Scientist: This site on a DUF4261 domain-containing protein from Streptosporangiales mixes nonpolar helix surfaces with a loop carrying both charges. How does a nanobody cover the greasy parts while accommodating the polar ones?

The target sequence is: MTAQHPHPIAEHPHPIAERPHPMSAAALLRSGATAVKNESSGIAHGRDRWLALADQAADLTDEGLAEVTDEDLAGALVAAWVKRPIHDGQVLYSCGMHLLGAPEVEIEVGAAPPAKAELPELVAHLDTLAIYLLTDPRAEEIEDGAGFRMTEDAPRWSLRTGPCDRYDEDDLFFNPYGYVRLTPAP

The starting nanobody, numbered sequentially along its chain, is: QVQLVESGGGPVEAGGSLRLSCAASGRIFIGTYLAWFRQAPGKEREFLSVLNYVGEIRSIADSVKGRFTMSRDPAKITVYLQMNGLKPEDTAVYYCAAGLVLRDINLKPTFYFDDWGQGTQVTVSS

Predicted complex (target, then binder):
Amino acid sequence: MTAQHPHPIAEHPHPIAERPHPMSAAALLRSGATAVKNESSGIAHGRDRWLALADQAADLTDEGLAEVTDEDLAGALVAAWVKRPIHDGQVLYSCGMHLLGAPEVEIEVGAAPPAKAELPELVAHLDTLAIYLLTDPRAEEIEDGAGFRMTEDAPRWSLRTGPCDRYDEDDLFFNPYGYVRLTPAP
Amino acid sequence: QVQLVESGGGPVEAGGSLRLSCAASGRIFIGTYLAWFRQAPGKEREFLSVLNYVGEIRSIADSVKGRFTMSRDPAKITVYLQMNGLKPEDTAVYYCAAGLVLRDINLKPTFYFDDWGQGTQVTVSS
């Protein structure tokens, strides 16, 4: 029993099955991190705009109102950093969720551009999913084919997941977390 | 169903200044854009400026660049149009609008404004 093990490499029985979770937008803001890169999504946001958003949140708290929720902070970050919706001929999608540590959000719409009257609801669906991915711990349990509802009584969507295939890995727009796409339920 | 109420219009002498306000309420979400337009008598409605939900100005018309500045109250959904160096040709009804954007794969935006205020009159005397 004295054979050498290549195994204790030690290395690390890192819990590889225990992938580190992406940092949530709320955790990032609460930690005071200012290292967020502002150029990857093509949105021209600087550090000064981050400081202004943080000041806005602090002003709400200082005025004796309820504390700013994680959803409020996630929404502000999505508005500031994420371009959406973008239409590729079949799908409305987002660009910039990678800066927030989450997959891009998508919704199937078909080959024609969506009608103007449909656009508000489609954008609202994308934003609901984006905030869910950033704030709800159950988001880490999403698997391809999972169901999703905007509210308890809303119609069911089917979620498709996959790797980023819109950009190469060396592109500033590449999202290493892939995408989550709303598709009509069967 | 965003409700929009403009205020701050009125008569002003050439060279003067005015600040218009637009109070927005109702269903405003993080994808909403807010804009100023104007319409002079007998003319088509003219786009002036648009900003996103977090107050970043996304576009401003060349005809007013350097004279008009759009801003937002950080604590409220209220937008302002500061108008300086007013000229008689700035006489118009000024409208606030709310809407959304759709981008193509090259990220070129198309804005759709579905909700409009009643407008506020600005009259610039010579």
């Amino acid at each position: 029993m004295t054979a050498q093990h290549p195994h204790p490499i030690a290395e690390h029985p890192h819990p590889i099955a225990e992938r580190p979770h992406p940092m949530s937008a709320a955790a990032l803001l609460r930690s005071g991190a200012t290292a967020v890169k502002n150029e990857s999504s093509g949105i021209a946001h600087g550090r000064d705009r981050w400081l202004a958003l943080a000041d806005q949140a602090a002003d709400l708290t200082d005025e004796g109102l309820a504390e700013v929720t994680d959803e409020d902070l996630a929404g502000a970050l999505v508005a500031a950093w994420v371009k959406r919706p973008i239409h590729d001929g079949q799908v409305l999608y987002s660009c910039g969720m990678h800066l927030l540590g989450a997959p891009e959000v998508e919704i199937e719409v078909g080959a024609a551009p969506p009608a103007k009257a449909e656009l508000p609801e489609l954008v609202a669906h994308l934003d609901t999913l984006a905030i869910y991915l950033l704030t709800d711990p159950r988001a880490e349990e999403i698997e391809d084919g999972a169901g999703f509802r905007m509210t308890e009584d809303a119609p069911r969507w089917s979620l498709r997941t996959g790797p980023c295939d819109r950009y190469d890995e060396d592109d500033l727009f590449f999202n290493p977390y892939g995408y989550v796409r709303l598709t009509p339920a069967p | 169903q965003v409700q929009l109420v403009e205020s701050g219009g009125g008569p002003v002498e050439a060279g003067g200044s005015l600040r218009l306000s637009c109070a927005a309420s109702g269903r405003i979400f993080i994808g909403t854009y807010l804009a100023w337009f104007r319409q002079a008598p007998g003319k088509e409605r003219e786009f002036l400026s648009v900003l996103n939900y977090v107050g970043e100005i996304r576009s401003i018309a060349d005809s007013v660049k350097g004279r008009f500045t759009m801003s937002r109250d950080p604590a409220k959904i209220t937008v302002y149009l500061q108008m300086n160096g007013l000229k008689p040709e700035d006489t118009a009804v000024y409208y606030c609008a709310a809407g959304l954007v759709l981008r193509d794969i090259n990220l070129k935006p198309t804005f759709y404004f579905d909700d409009w205020g009643q407008g506020t009159q600005v009259t610039v005397s010579s």

Colleague: Every structure and binding effect here is computed, not measured. Initially, the binder's CDR1 lies against target G75, V78, V123 and D127, and CDR2 meets R49, A79 and A80. CDR3 follows the target's K83 to D88 loop and covers its helical K116, L119 and P120.

Scientist: With that as the template, what do G31L/V54A do in CDR1 and CDR2?

Colleague: Predicted affinity decreases sharply. Binder G31 sat near target R84, V123 and D127, while V54 touched target A80 and hydrogen-bonded to R49 through its backbone. The variant has no reliable placement. Leucine may crowd the interface, or alanine may leave a gap.

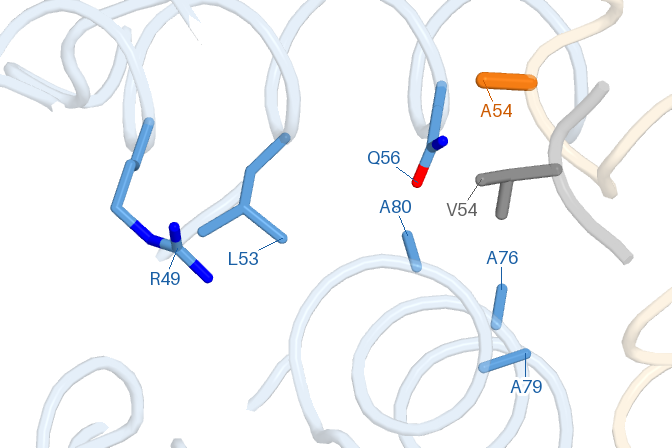
V54A near target R49, A76, A79 and A80, with the old side chain gray, the new one orange and target residues blue. Here and below, any dashes link polar atoms that lie close in one sampled model; the text follows the consensus of the predictions, so the two can differ.

Scientist: What about G55A/V101A, in CDR2 and CDR3?

Colleague: The predicted effect is negative. Binder A55 now brushes target A79 and A80, while A101 loses valine's faint contact with L119. Elsewhere, binder I30 loses its backbone hydrogen bond to target R84, and Y53 leaves target A79, suggesting that small swaps can unsettle other contacts.

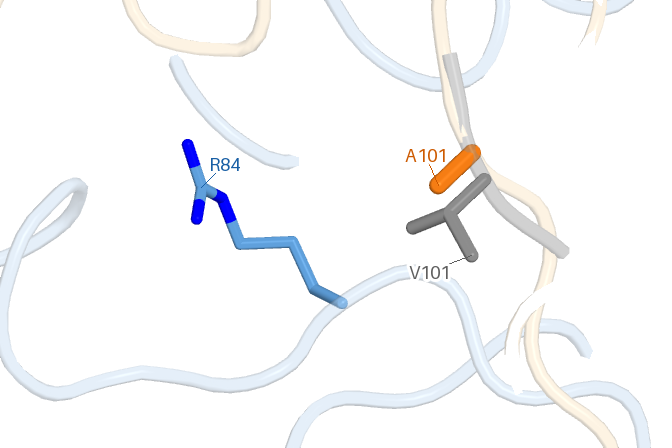
V101A beside target R84.

Scientist: And L100R alone, in CDR3?

Colleague: It is predicted to diminish binding greatly. Leucine rested on target L119 and P120, and with arginine no convincing complex emerges. That nonpolar patch probably cannot compensate for stripping water from a charge.

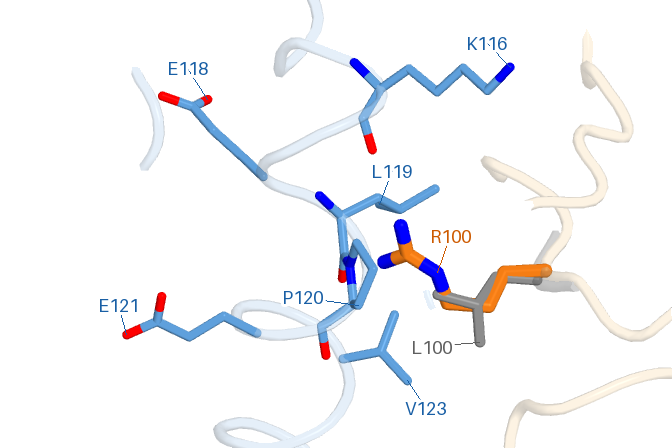
L100R overlaid on the template's pose, near target K116, L119 and P120.

Scientist: How does E56S/Y112K fare, in CDR2 and CDR3?

Colleague: The pair is predicted to be very damaging. Binder E56 formed a salt bridge with target R49, and Y112 lay against target K116 and L119. The new arrangement is uncertain. Lysine might repel K116, but neither swap is isolated.

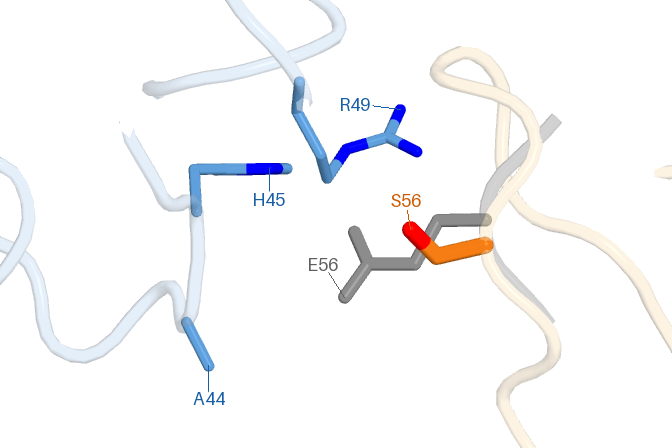
E56S superimposed on the template's pose, with target A44, H45 and R49.

Scientist: What if R103E reverses a charge in CDR3?

Colleague: That is predicted to boost binding, so it enters the template. Arginine put a positive charge beside target K83, and glutamate plausibly relieves the repulsion, though it forms no salt bridge. Packing on target I86 and backbone hydrogen bonds with P85 and H87 persist.

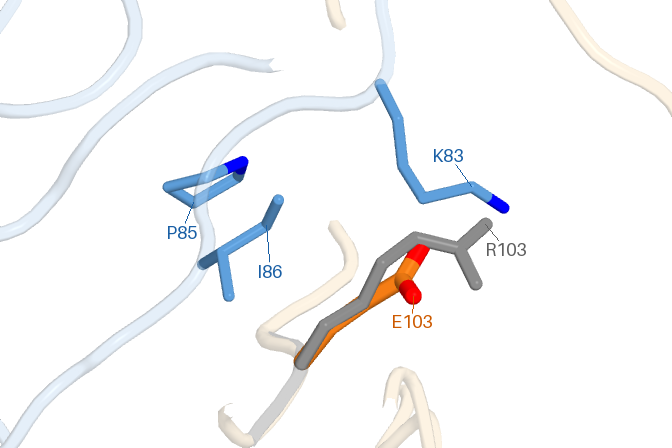
R103E with target K83, P85 and I86.

Scientist: Further along CDR3, what does F113R do?

Colleague: Predicted affinity falls steeply. Phenylalanine only grazed target K116, so direct contacts hardly explain why the variant lacks a dependable pose. The ring may support CDR3's own shape.

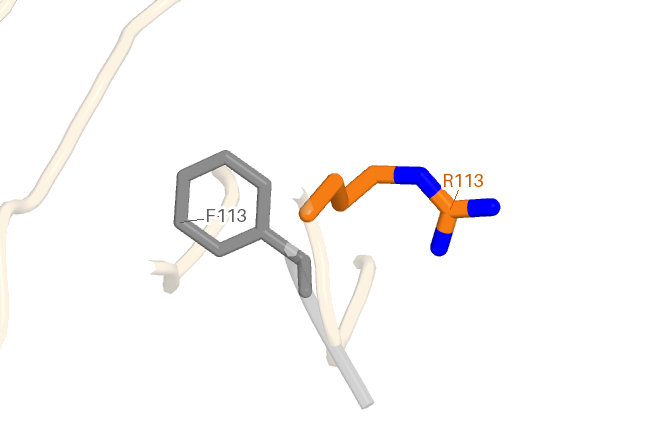
F113R, with no target residue close enough to draw.

Scientist: And E56R/F113I?

Colleague: The predicted effect is strongly negative, with no trustworthy complex. Binder E56 lay against target R49, where arginine could be repelled. Losing the binder's F113 ring again might also matter.

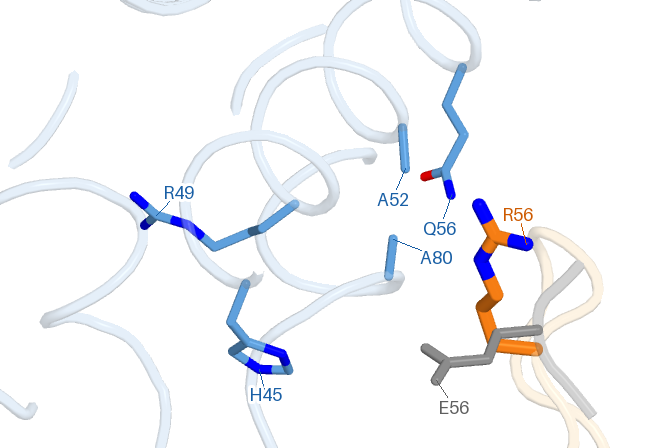
E56R among target H45, R49, A52 and Q56.

Scientist: What comes of I30R/E56Y, in CDR1 and CDR2?

Colleague: Together they are predicted to diminish binding severely. Binder R30 gains a salt bridge to target D72 and keeps G75, but loses isoleucine's packing on V78 and D127 and the backbone bond to R84. Binder Y56 spreads from target R49 onto H45 and L53. These and other gains apparently cannot replace what I30 provided, although either swap could be responsible.

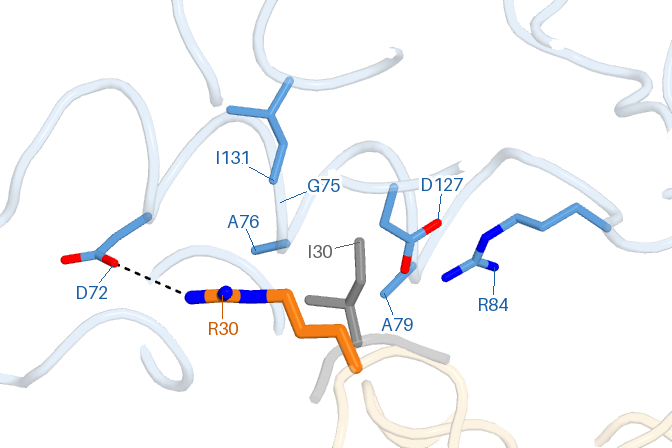
I30R with target D72, G75, R84 and D127.

Scientist: How about N52H in CDR2?

Colleague: It is predicted to be highly damaging. Asparagine just skimmed target A79, and the histidine variant cannot be placed with confidence. Perhaps a ring does not fit, but so faint a contact explains little.

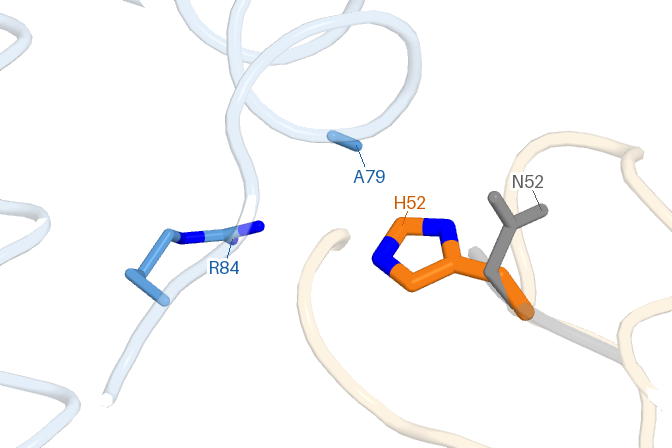
N52H laid onto the template's pose, beside target A79 and R84.

Scientist: What about neighboring CDR3 swaps, L102Y/E103D?

Colleague: Predicted affinity decreases greatly. Binder Y102 trades leucine's contact with target P85 for H87 and L119, hydrogen-bonding to H87. Binder D103 keeps the backbone bonds and forms a salt bridge with target K83, while binder D114 loses its bridge to K116. Added polar bonds may not repay the cost of shedding water and rearranging the packing.

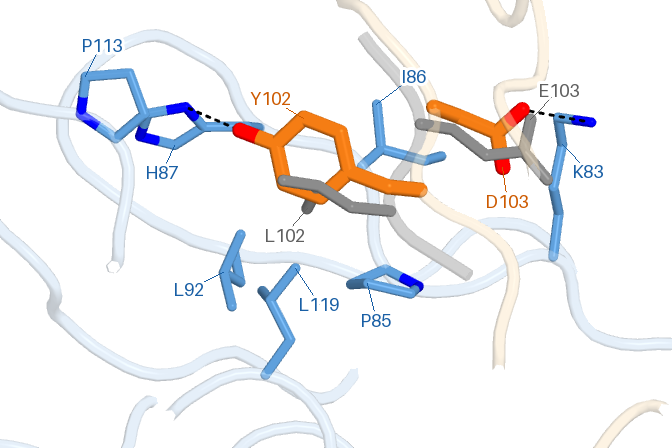
L102Y/E103D with target K83, P85, I86, H87 and L119.

Scientist: And E56T/E103L?

Colleague: This pair is predicted to be advantageous, and both swaps carry forward. Binder T56 touches target H45 instead of R49. Binder L103 keeps the backbone bonds and target I86 contact and adds K83, plausibly along lysine's hydrocarbon stem. In CDR2, N52 and V54 gain hydrogen bonds to target A79 and R49, respectively. The credit cannot be divided.

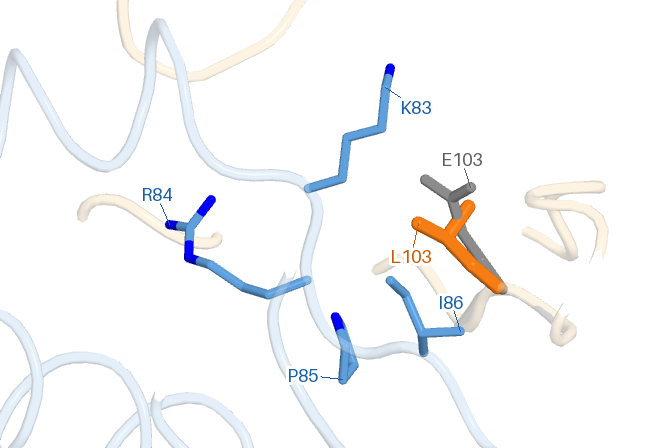
E103L beside target K83, R84, P85 and I86.

Scientist: What happens with L100V/L103Y in CDR3?

Colleague: Predicted affinity increases, making this the template. Binder V100 keeps target P120 but releases L119. Binder Y103 retains leucine's contacts and adds packing on target R84 and P85, as a broad ring can. In CDR1, F29 reaches target A124 and the G31 backbone bonds to target D127, though binder D114 loses its salt bridge. Again, the gain belongs to the pair.

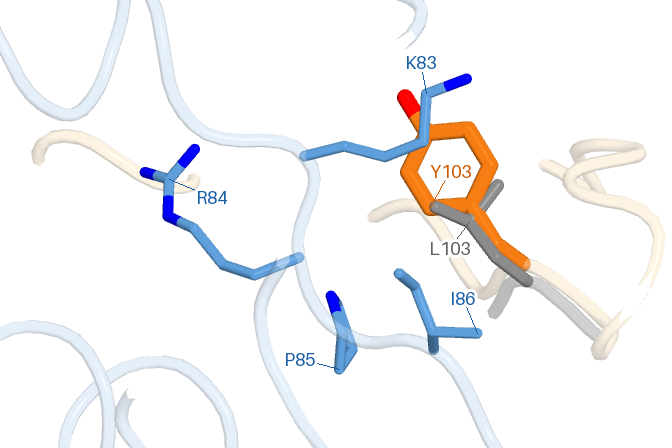
L103Y with target K83, R84, P85 and I86.

Scientist: What does Y103R do in this setting?

Colleague: Its predicted effect is strongly negative. The nanobody shifts, and arginine pairs with target D70, giving up tyrosine's packing and backbone bonds along the loop. Binder L107 also leaves target F173. This fits the idea that positive charge is unwelcome beside target K83.

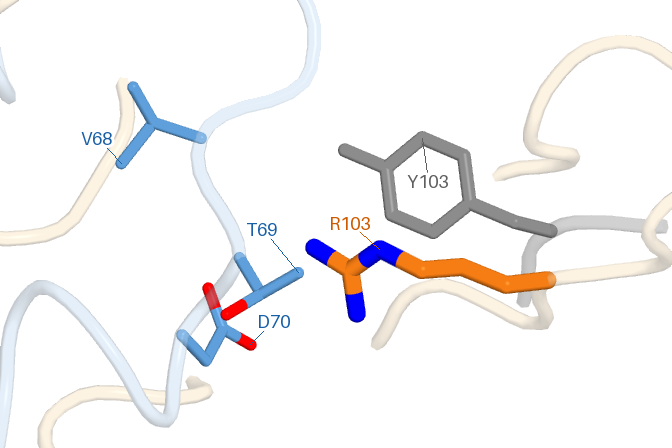
Y103R near target V68, T69 and D70, with the old binder laid onto the new pose.

Scientist: And T56W/L102N, in CDR2 and CDR3?

Colleague: They are predicted to diminish binding substantially, leaving no credible pose. Binder T56 had no consistent contact in this template, whereas L102 covered target P85 and L119. Asparagine probably suits that nonpolar surface poorly, and tryptophan's bulk may contribute.

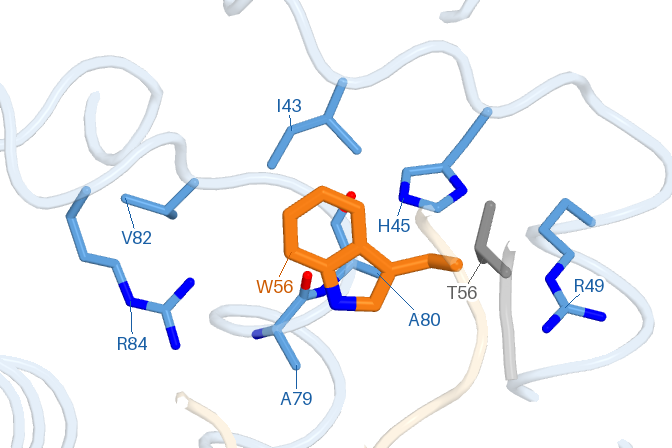
T56W overlaid on the template's pose, near target H45, R49, A79 and A80.

Scientist: What about N52I in CDR2?

Colleague: Predicted affinity decreases. Isoleucine sits against target A79, which asparagine only brushed, but the pose moves. Binder Y53 loses target A79, and V54 loses A76 and A80. Although binder V100 and D114 regain target L119 and K116, respectively, the displaced CDR2 packing seems to matter more.

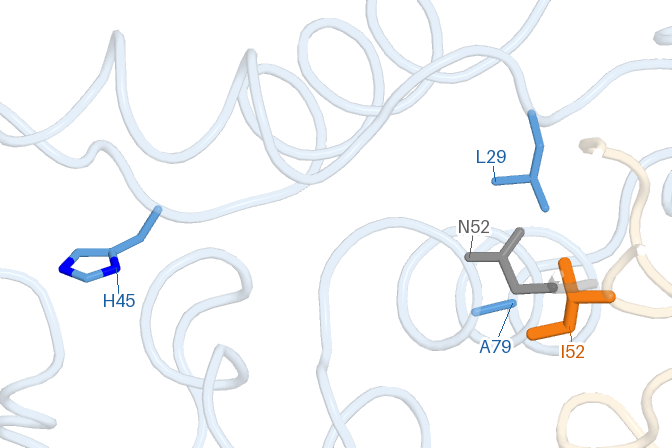
N52I with target L29, H45 and A79.

Scientist: Which design comes out best overall?

Colleague: The one carrying E56T/L100V/R103Y. Its predicted binding is far better than the starting design's, and its interface is modelled confidently.

Its sequence is: QVQLVESGGGPVEAGGSLRLSCAASGRIFIGTYLAWFRQAPGKEREFLSVLNYVGTIRSIADSVKGRFTMSRDPAKITVYLQMNGLKPEDTAVYYCAAGVVLYDINLKPTFYFDDWGQGTQVTVSS

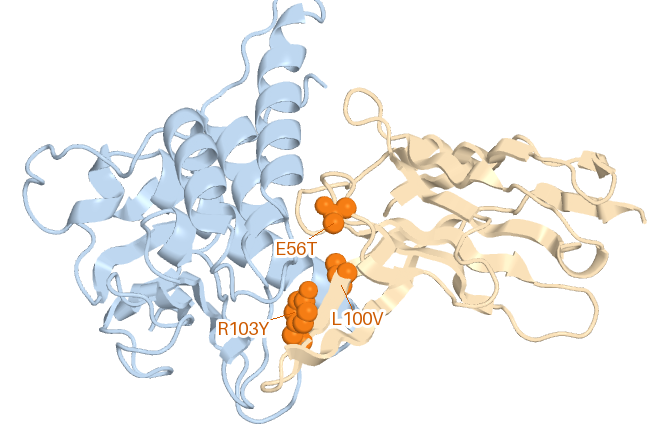
The final complex, with the target pale blue, the binder pale orange and the E56T/L100V/R103Y side chains as orange spheres.

Scientist: So what does this target want from a binder?

Colleague: The predictions favor nonpolar packing held in register by backbone hydrogen bonds. In CDR3, that means an uncharged, broad side chain such as Y103 along target K83 to I86, with its backbone bonded to P85 and H87. Binder V100, L102 and Y112 supply nonpolar surface for target P120, P85 and L119, while I105 and L107 extend the binder's cover of the loop. Against the helices, the predictions favor keeping binder F29, I30, Y53 and V54, along with tiny G31 and compact, polar N52. Binder F113 also seems worth keeping despite little contact.

They disfavor arginine at binder positions 100, 103 and 113, and histidine or isoleucine at 52. Position 56 never changes alone, so its preference remains open. They also argue against trading established packing and backbone bonds for a new salt bridge.